# Nanobody design against a bacterial bAvd-like domain-containing protein

Target, a bAvd-like domain-containing protein from Bacteria: MAKEVDAITQIYDFVLWFIPKIDKFPRNRRFVLGDRIEVLTLEILELLIEAAYTRRKSTLLRTANLKLEKLRYLVRLAKDLQAINLKAYGHAAKLLDGAGRSIGGWLKYSENEKPQASV

Starting nanobody, numbered sequentially along the chain: QVQLQESGGGLVQPGGSLRLSCAASGFLSNFLLMRWYRQAPGEEREFVAFIINIVNPTNYADSVKGRFTISRDNGKNTLYLQMNSLKPEDTAVYFCVALSRSRRYSWGQGTQVTVSS

A model of the two together, with the target as the first chain:
Amino acid sequence: MAKEVDAITQIYDFVLWFIPKIDKFPRNRRFVLGDRIEVLTLEILELLIEAAYTRRKSTLLRTANLKLEKLRYLVRLAKDLQAINLKAYGHAAKLLDGAGRSIGGWLKYSENEKPQASV
Amino acid sequence: QVQLQESGGGLVQPGGSLRLSCAASGFLSNFLLMRWYRQAPGEEREFVAFIINIVNPTNYADSVKGRFTISRDNGKNTLYLQMNSLKPEDTAVYFCVALSRSRRYSWGQGTQVTVSS
């Protein structure tokens, strides 16, 4: 379905683009901030892929959405602490906004189509 | 507590090839991400390549693109680094690193690669 493919593709592209930037973080930023961003991005990706293969996707998508919100703040913090420059932050924010719209749309579609009963 | 052990390092002439292995004590499916790093004497640790568990996307440092290939074999619980067209600048201790689904990083002990005539 188009919304789930968009969300997965957008997070996939973000992961491939941003992880190399984490490897260039100053050492004093890597353990506190870089590692947390890396874990969050990979966890979001796996949640979205799992959601594509299960009927009980609302919980997975809500969890991914909350982690995405945390990720937005940590990426902004990375810019504020000068681990990434303003140009990289602008591109990251644009990618995460797109992913957020796709996850949100997928969640809304999933909840509206579900007649009842989670398992 | 997954343990990682590298092997396959050694002395090789410029233009030669080596294949590094990183054997895991557990299943590779338990990792989110696996990487190779390298560290030359007196230098900071340098990213070489990564592979993501989900659908195996890979990425490389610019200095090794086209020459090195990261791969893995889930059946053997082993990560590989195929290194071709080796240069003296590739001389370093190579480490494999894995991030588990439990959010823990595991490091290998490293294997020495020396490229010299």

All structures and outcomes here came from computational predictions of the binding interface, not from measurements.

## Round 1: F50L, I52V, I54T and N59Q

These mutations all fell in the binder's CDR2. F50 had packed against target L16, I19 and P20, I52 against target L42, and I54 against target E46 and I49, while N59 hydrogen-bonded to the target's L16 backbone.

The variant was predicted to hold the target far more loosely than the parent sequence, the best design so far. It had no reliable pose. Hydrophobic packing may have thinned, but no single mutation could be blamed.

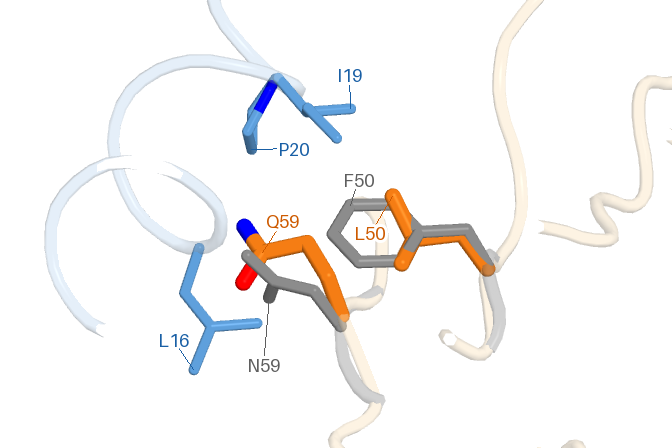
N59Q and F50L overlaid on the parent pose near target L16, I19 and P20, with old side chains gray, new ones orange and target residues blue. Dashes in these pictures mark polar contacts in a single prediction; a bond that most other predictions lack is treated as absent in the text.

## Round 2: R101F

In the binder's CDR3, R101 had formed a salt bridge with target E46. After R101F, predicted affinity was much lower, and the model could not place the binder with confidence. Phenylalanine cannot pair with a carboxylate, so losing the bridge was the likely cause.

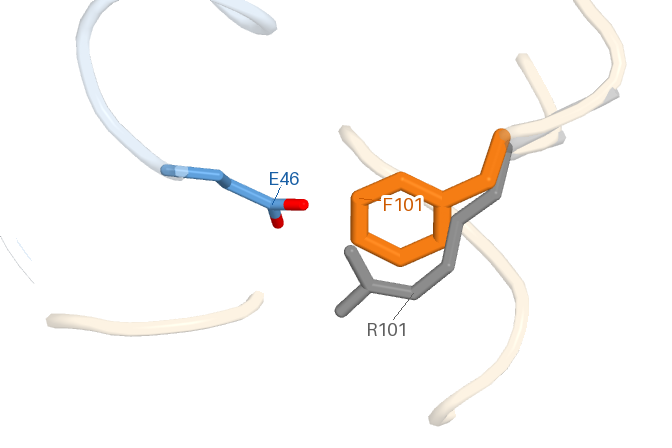
R101F overlaid on the parent pose beside target E46.

## Round 3: F50Y

F50Y added a hydroxyl to the binder ring that rested on target L16, I19 and P20. It yielded a far looser binder in the prediction, with no dependable pose. This nonpolar patch may have offered the hydroxyl neither room nor a hydrogen-bonding partner.

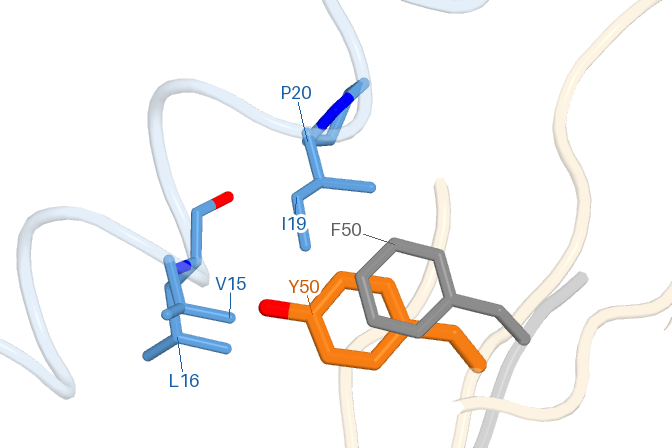
F50Y beside target V15, L16, I19 and P20.

## Round 4: R35H, P57L, L99D and R101F

The binder's R35, in CDR1, had formed salt bridges with target D23 and E38, and R101 with target E46. Binder P57 lay against target Y12 and L16, and binder L99 against target V39.

The computed effect was a large weakening of binding, and no clear pose emerged. R101F had already done as much alone. Removing another arginine and adding an aspartate near an acidic surface probably did not help.

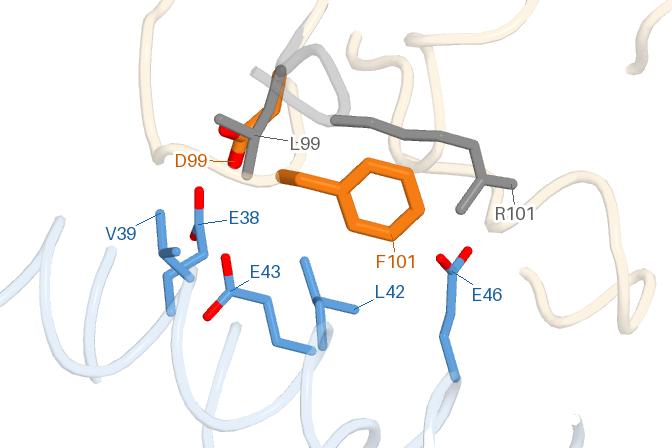
R101F and L99D overlaid on the parent pose near target E38, V39, L42, E43 and E46.

## Round 5: L32A, L33G, N59Y and R103V

In the binder's CDR1, L32 had touched target L42 and E46, and L33 target E38 and L42. Binder N59 bonded to the target's L16 backbone. Binder R103 packed on target V39 and paired with E43, though it sat near the target's positive K67.

Predicted binding was far worse than that of the parent sequence, and the pose was uncertain. Packing and polar contacts may both have suffered, but their shares could not be separated.

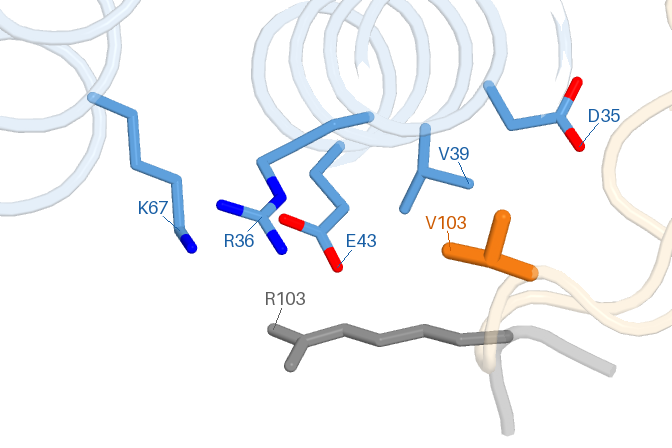
R103V among target D35, R36, V39, E43 and K67.

## Round 6: L32Y, F50I, I52V and R103K

Binder L32 and I52 had shared target L42, with L32 also reaching E46. Binder F50 covered target L16, I19 and P20, and R103 met target V39 and E43.

In the model, these mutations rendered the binder far less sticky, with no trustworthy pose. The set preserved charge and broadly preserved hydrophobicity, suggesting that side-chain shape mattered too.

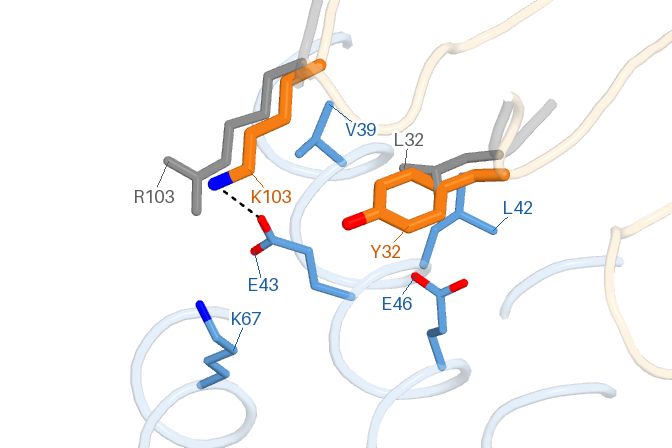
R103K and L32Y near target V39, L42, E43, E46 and K67.

## Round 7: R35K

R35K exchanged one positive side chain for another where the binder bridged target D23 and E38. The variant was predicted to grip the target far more loosely than the parent sequence, and did not settle into a credible pose. Arginine's broad guanidinium group can engage two carboxylates at once, which lysine's single amine probably could not reproduce here.

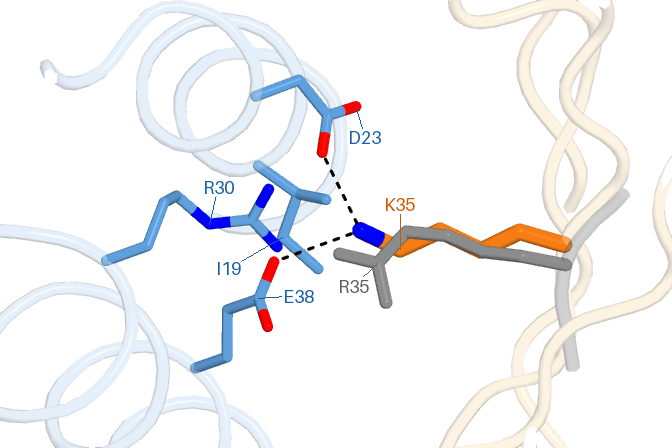
R35K among target I19, D23, R30 and E38.

## Round 8: F50I

F50I put a branched aliphatic side chain in place of the binder ring lying on target L16, I19 and P20. Computed affinity was much lower, and the binder's placement was unreliable. Taken with F50Y, this suggested that the site needed both the flat shape and the nonpolar character of phenylalanine.

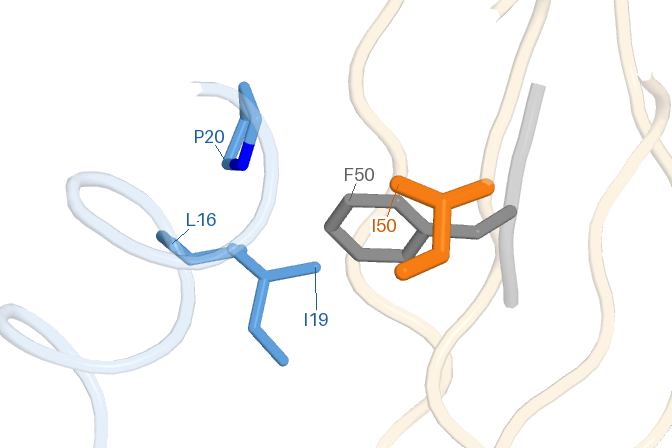
F50I beside target L16, I19 and P20.

## Round 9: R103L

Binder R103 had lain across target V39 and formed a salt bridge with E43, close to K67. R103L yielded a far looser predicted binder, without a convincing pose. Leucine would have removed any repulsion from target K67, but in this parent sequence the bridge to E43 was apparently worth more.

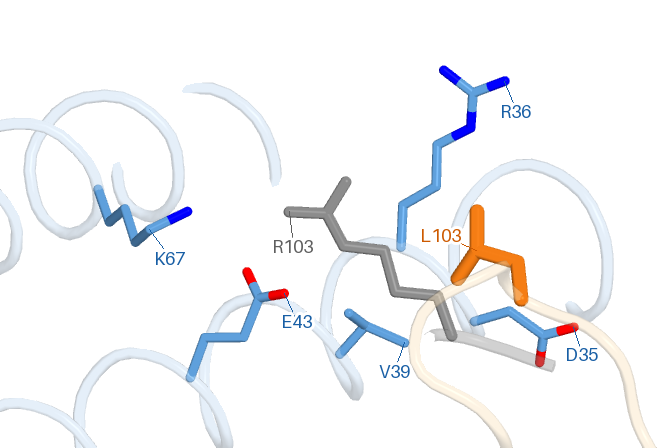
R103L among target D35, R36, V39, E43 and K67.

## Round 10: R103K

R103K shortened the binder side chain that met target V39 and E43 while keeping its charge. The prediction was that it weakened binding, though less severely than leucine had.

K103 kept both contacts and no longer sat close to target K67, but binder L32 lost its packing on target E46. The retained salt bridge probably limited the damage, while lysine's different reach may have shifted the fit.

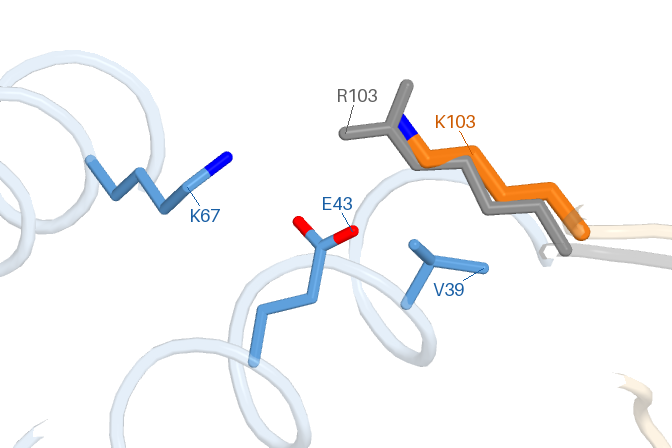
R103K near target V39, E43 and K67.

## Round 11: N59F

The binder's N59 had hydrogen-bonded to the backbone of target L16. With N59F, modelled binding was far worse than that of the parent sequence, and no pose was well supported. Phenylalanine's side chain cannot make that bond, and its bulk may also have crowded the target helix.

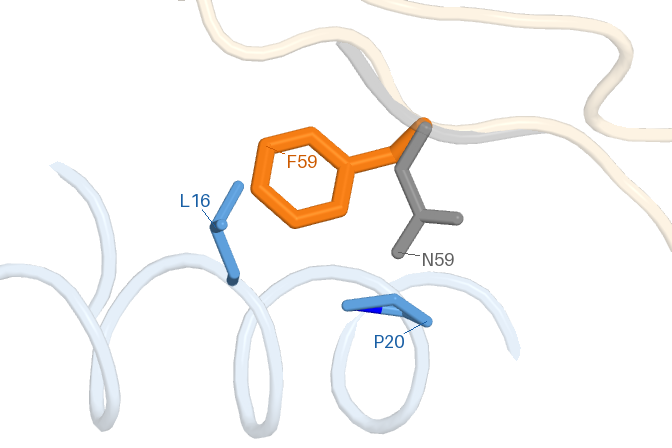
N59F overlaid on the parent pose near target L16 and P20.

## Round 12: I54V, P57L, R103G and Y105H

Binder I54 had rested on target E46 and I49, P57 on target Y12 and L16, and R103 on target V39 and E43. Binder Y105 packed against target D35 and hydrogen-bonded to E38.

Together the mutations made the binder less sticky in the prediction. V54 and L57 kept their predecessors' contacts, V54 added target L45, and binder I52 reached target V15. H105 packed on and hydrogen-bonded to target D35, but G103 only grazed the target. Binder L33 lost target E38, and binder F50 and N59 both lost target L16. These losses, with the missing bridge to target E43, plausibly outweighed the gains.

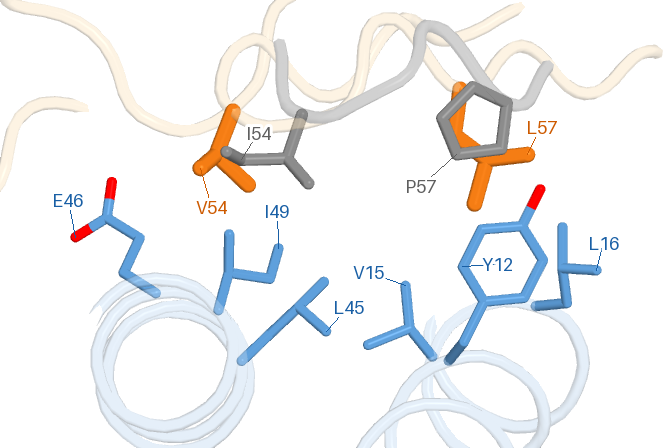
I54V and P57L near target Y12, V15, L16, L45, E46 and I49.

## Round 13: L33V, I52L, R103H and Y105E

Binder L33 and I52 had both touched target L42, with L33 also on E38. Binder R103 paired with target E43, and Y105 contacted target D35 and E38.

The variant was expected to hold on far more loosely than the parent sequence, and its pose was unresolved. A glutamate facing target D35 and E38 could have been repelled, although it was not tested alone.

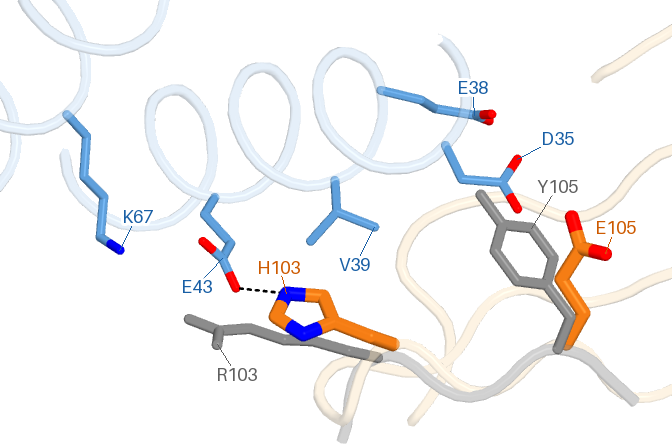
R103H and Y105E near target D35, E38, V39, E43 and K67.

## Round 14: I52V

I52V removed a methyl group from the CDR2 side chain that packed on target L42. Predicted affinity was higher, and this variant became the parent sequence.

Binder V52 still packed on target L42, so the contacts did not explain the gain. The smaller side chain may simply have seated more easily. The result suggested that the companion mutations had caused the losses in rounds 1 and 6.

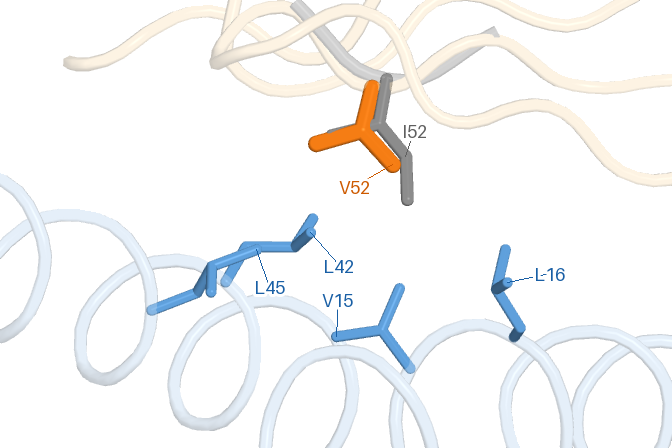
I52V among target V15, L16, L42 and L45.

## Round 15: R103A

R103A cut back the binder arginine that lay on target V39 and paired with E43, near K67. Applied to the new parent sequence, it yielded a much looser binder in the model.

A103 packed on target D35 instead. Binder L32 traded target E46 for V39, and binder L33 lost target E38. The salt bridge had gone, and apparently nothing in this sequence made up for it.

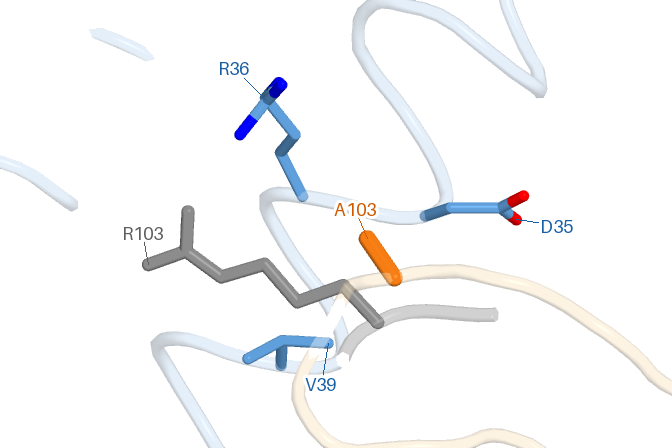
R103A near target D35, R36 and V39, with the old binder overlaid on the new pose.

## Round 16: F50L, N53Y, I54L and P57E

In the binder's CDR2, F50 had covered target L16, I19 and P20, while N53 only brushed target E46. Binder I54 packed on target L45, E46 and I49, and P57 on target Y12 and L16.

The mutations were predicted to weaken binding greatly and left no reliable pose. Losing the F50 ring was a likely contributor, given rounds 3 and 8, and glutamate may have suited the hydrophobic surface under position 57 poorly.

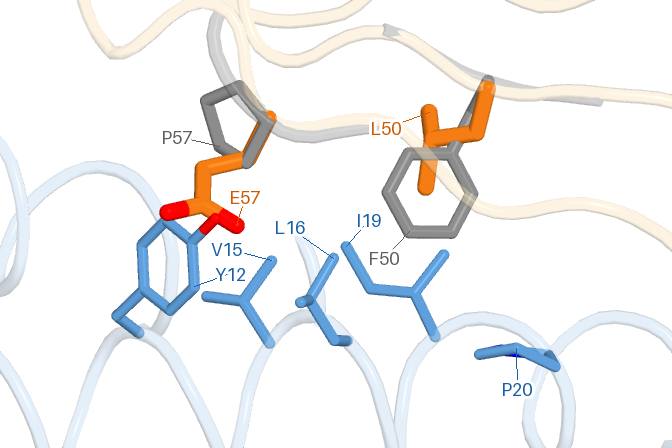
F50L and P57E overlaid on the parent pose near target Y12, V15, L16, I19 and P20.

## Round 17: L33S, R103A, R104T and Y105R

Binder L33 had packed on target E38 and L42, and R103 had met target V39 and E43. Binder R104 had no stable target contact, while Y105 touched target D35 and hydrogen-bonded to E38.

Predicted binding was better than that of the parent sequence, and all four mutations were carried forward alongside I52V.

Binder S33 hydrogen-bonded to target E38, A103 packed on target D35 and R36, and T104 made no lasting contact. Binder R105 formed salt bridges with target D23 and D35, and packed on D35 and the like-charged R30. Elsewhere, binder L32 moved from target E46 to V39, binder R35 added packing on target D23, and binder L99 reached target D35. Binder R35 no longer sat near target R30, and binder Y37 lost a hydrogen bond to it.

Since R103A alone had been costly, its companions evidently compensated. The new salt bridges were a plausible reason, but no variant isolated them.

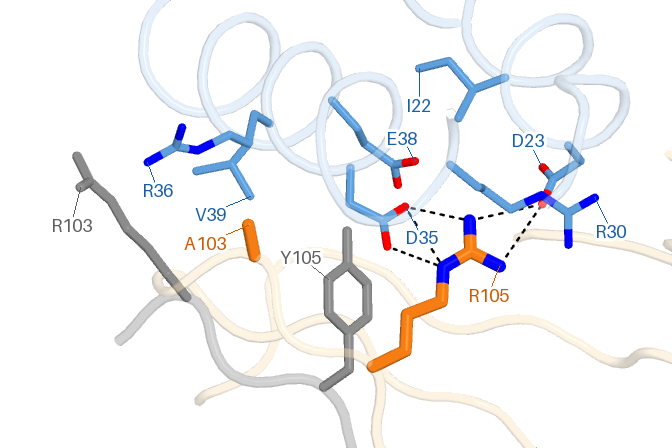
Y105R and R103A among target I22, D23, R30, D35, R36, E38 and V39.

## Round 18: L32G, S33T, I54M and T58V

Binder L32 had packed on target V39 and L42, and I54 on target L45, E46 and I49. Binder S33 hydrogen-bonded to target E38, and T58 skimmed target L16.

The modelled binder became far less sticky than the parent sequence. T33 and V58 preserved the earlier contacts, but neither G32 nor M54 touched the target consistently. Binder F31 gained packing on target E46, probably too little to replace the lost hydrophobic anchors.

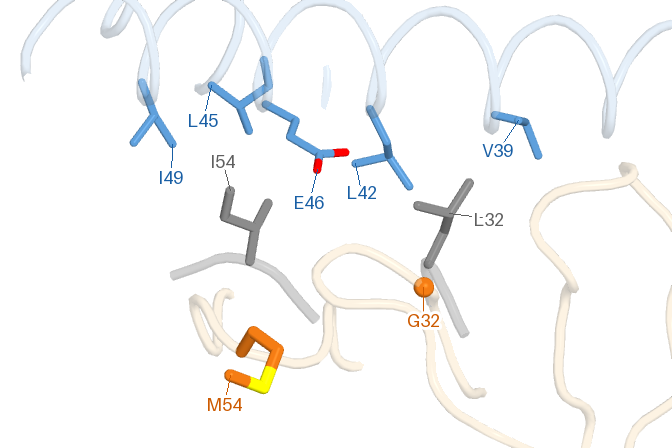
I54M and L32G near target V39, L42, L45, E46 and I49.

## Round 19: L99Y, S100D, R101Y and R105L

In the binder's CDR3, L99 had packed on target D35, E38 and V39, and S100 had lightly touched V39. Binder R101 paired with target E46, and R105 with target D23 and D35.

The variant was predicted to hold the target far more loosely than the parent sequence, with no dependable pose. Removing both arginines and adding an aspartate probably spoiled the loop's charge match with the target.

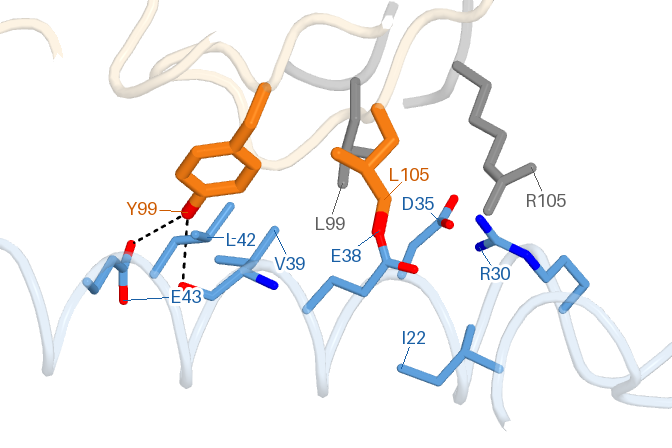
L99Y and R105L near target I22, R30, D35, E38, V39, L42 and E43.

## The final design

The best design came from round 17 and carried L33S, I52V, R103A, R104T and Y105R. It was predicted to bind far better than the starting nanobody, with a confidently modelled interface.

Final sequence: QVQLQESGGGLVQPGGSLRLSCAASGFLSNFLSMRWYRQAPGEEREFVAFIVNIVNPTNYADSVKGRFTISRDNGKNTLYLQMNSLKPEDTAVYFCVALSRSATRSWGQGTQVTVSS

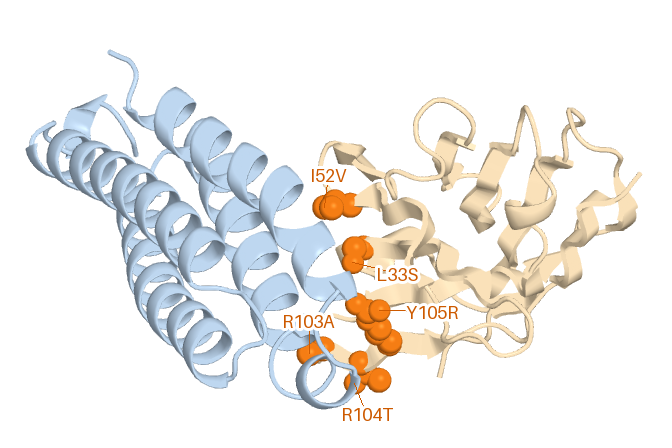
The whole final complex, with the target pale blue, the binder pale orange and side chains that differ from the start as orange spheres.

## What this target wants from a binder

The predictions favored arginines facing the acidic residues of the target's helices: binder R35 at target D23 and E38, R101 at target E46, and R105 at target D23 and D35. Even lysine was a poor substitute at position 35. Binder position 103 depended on context, favoring arginine opposite target E43 until alanine arrived together with S33, T104 and R105.

They also favored closely fitted hydrophobic side chains: binder F50 on target I19 and P20, and valine over isoleucine at position 52 against target L42. Binder L32 on target V39 and L42, I54 on target L45, E46 and I49, P57 on target Y12 and L16, and L99 on target V39 completed the packing, though these were changed only in groups. Small polar side chains supplied hydrogen bonds, from binder N59 to the target's L16 backbone and from binder S33 to target E38.

The predictions argued against replacing binder F50, putting an aromatic ring at position 59, or removing a salt bridge without compensation. Acidic residues in CDR3 also looked unfavorable, though they appeared only alongside other mutations.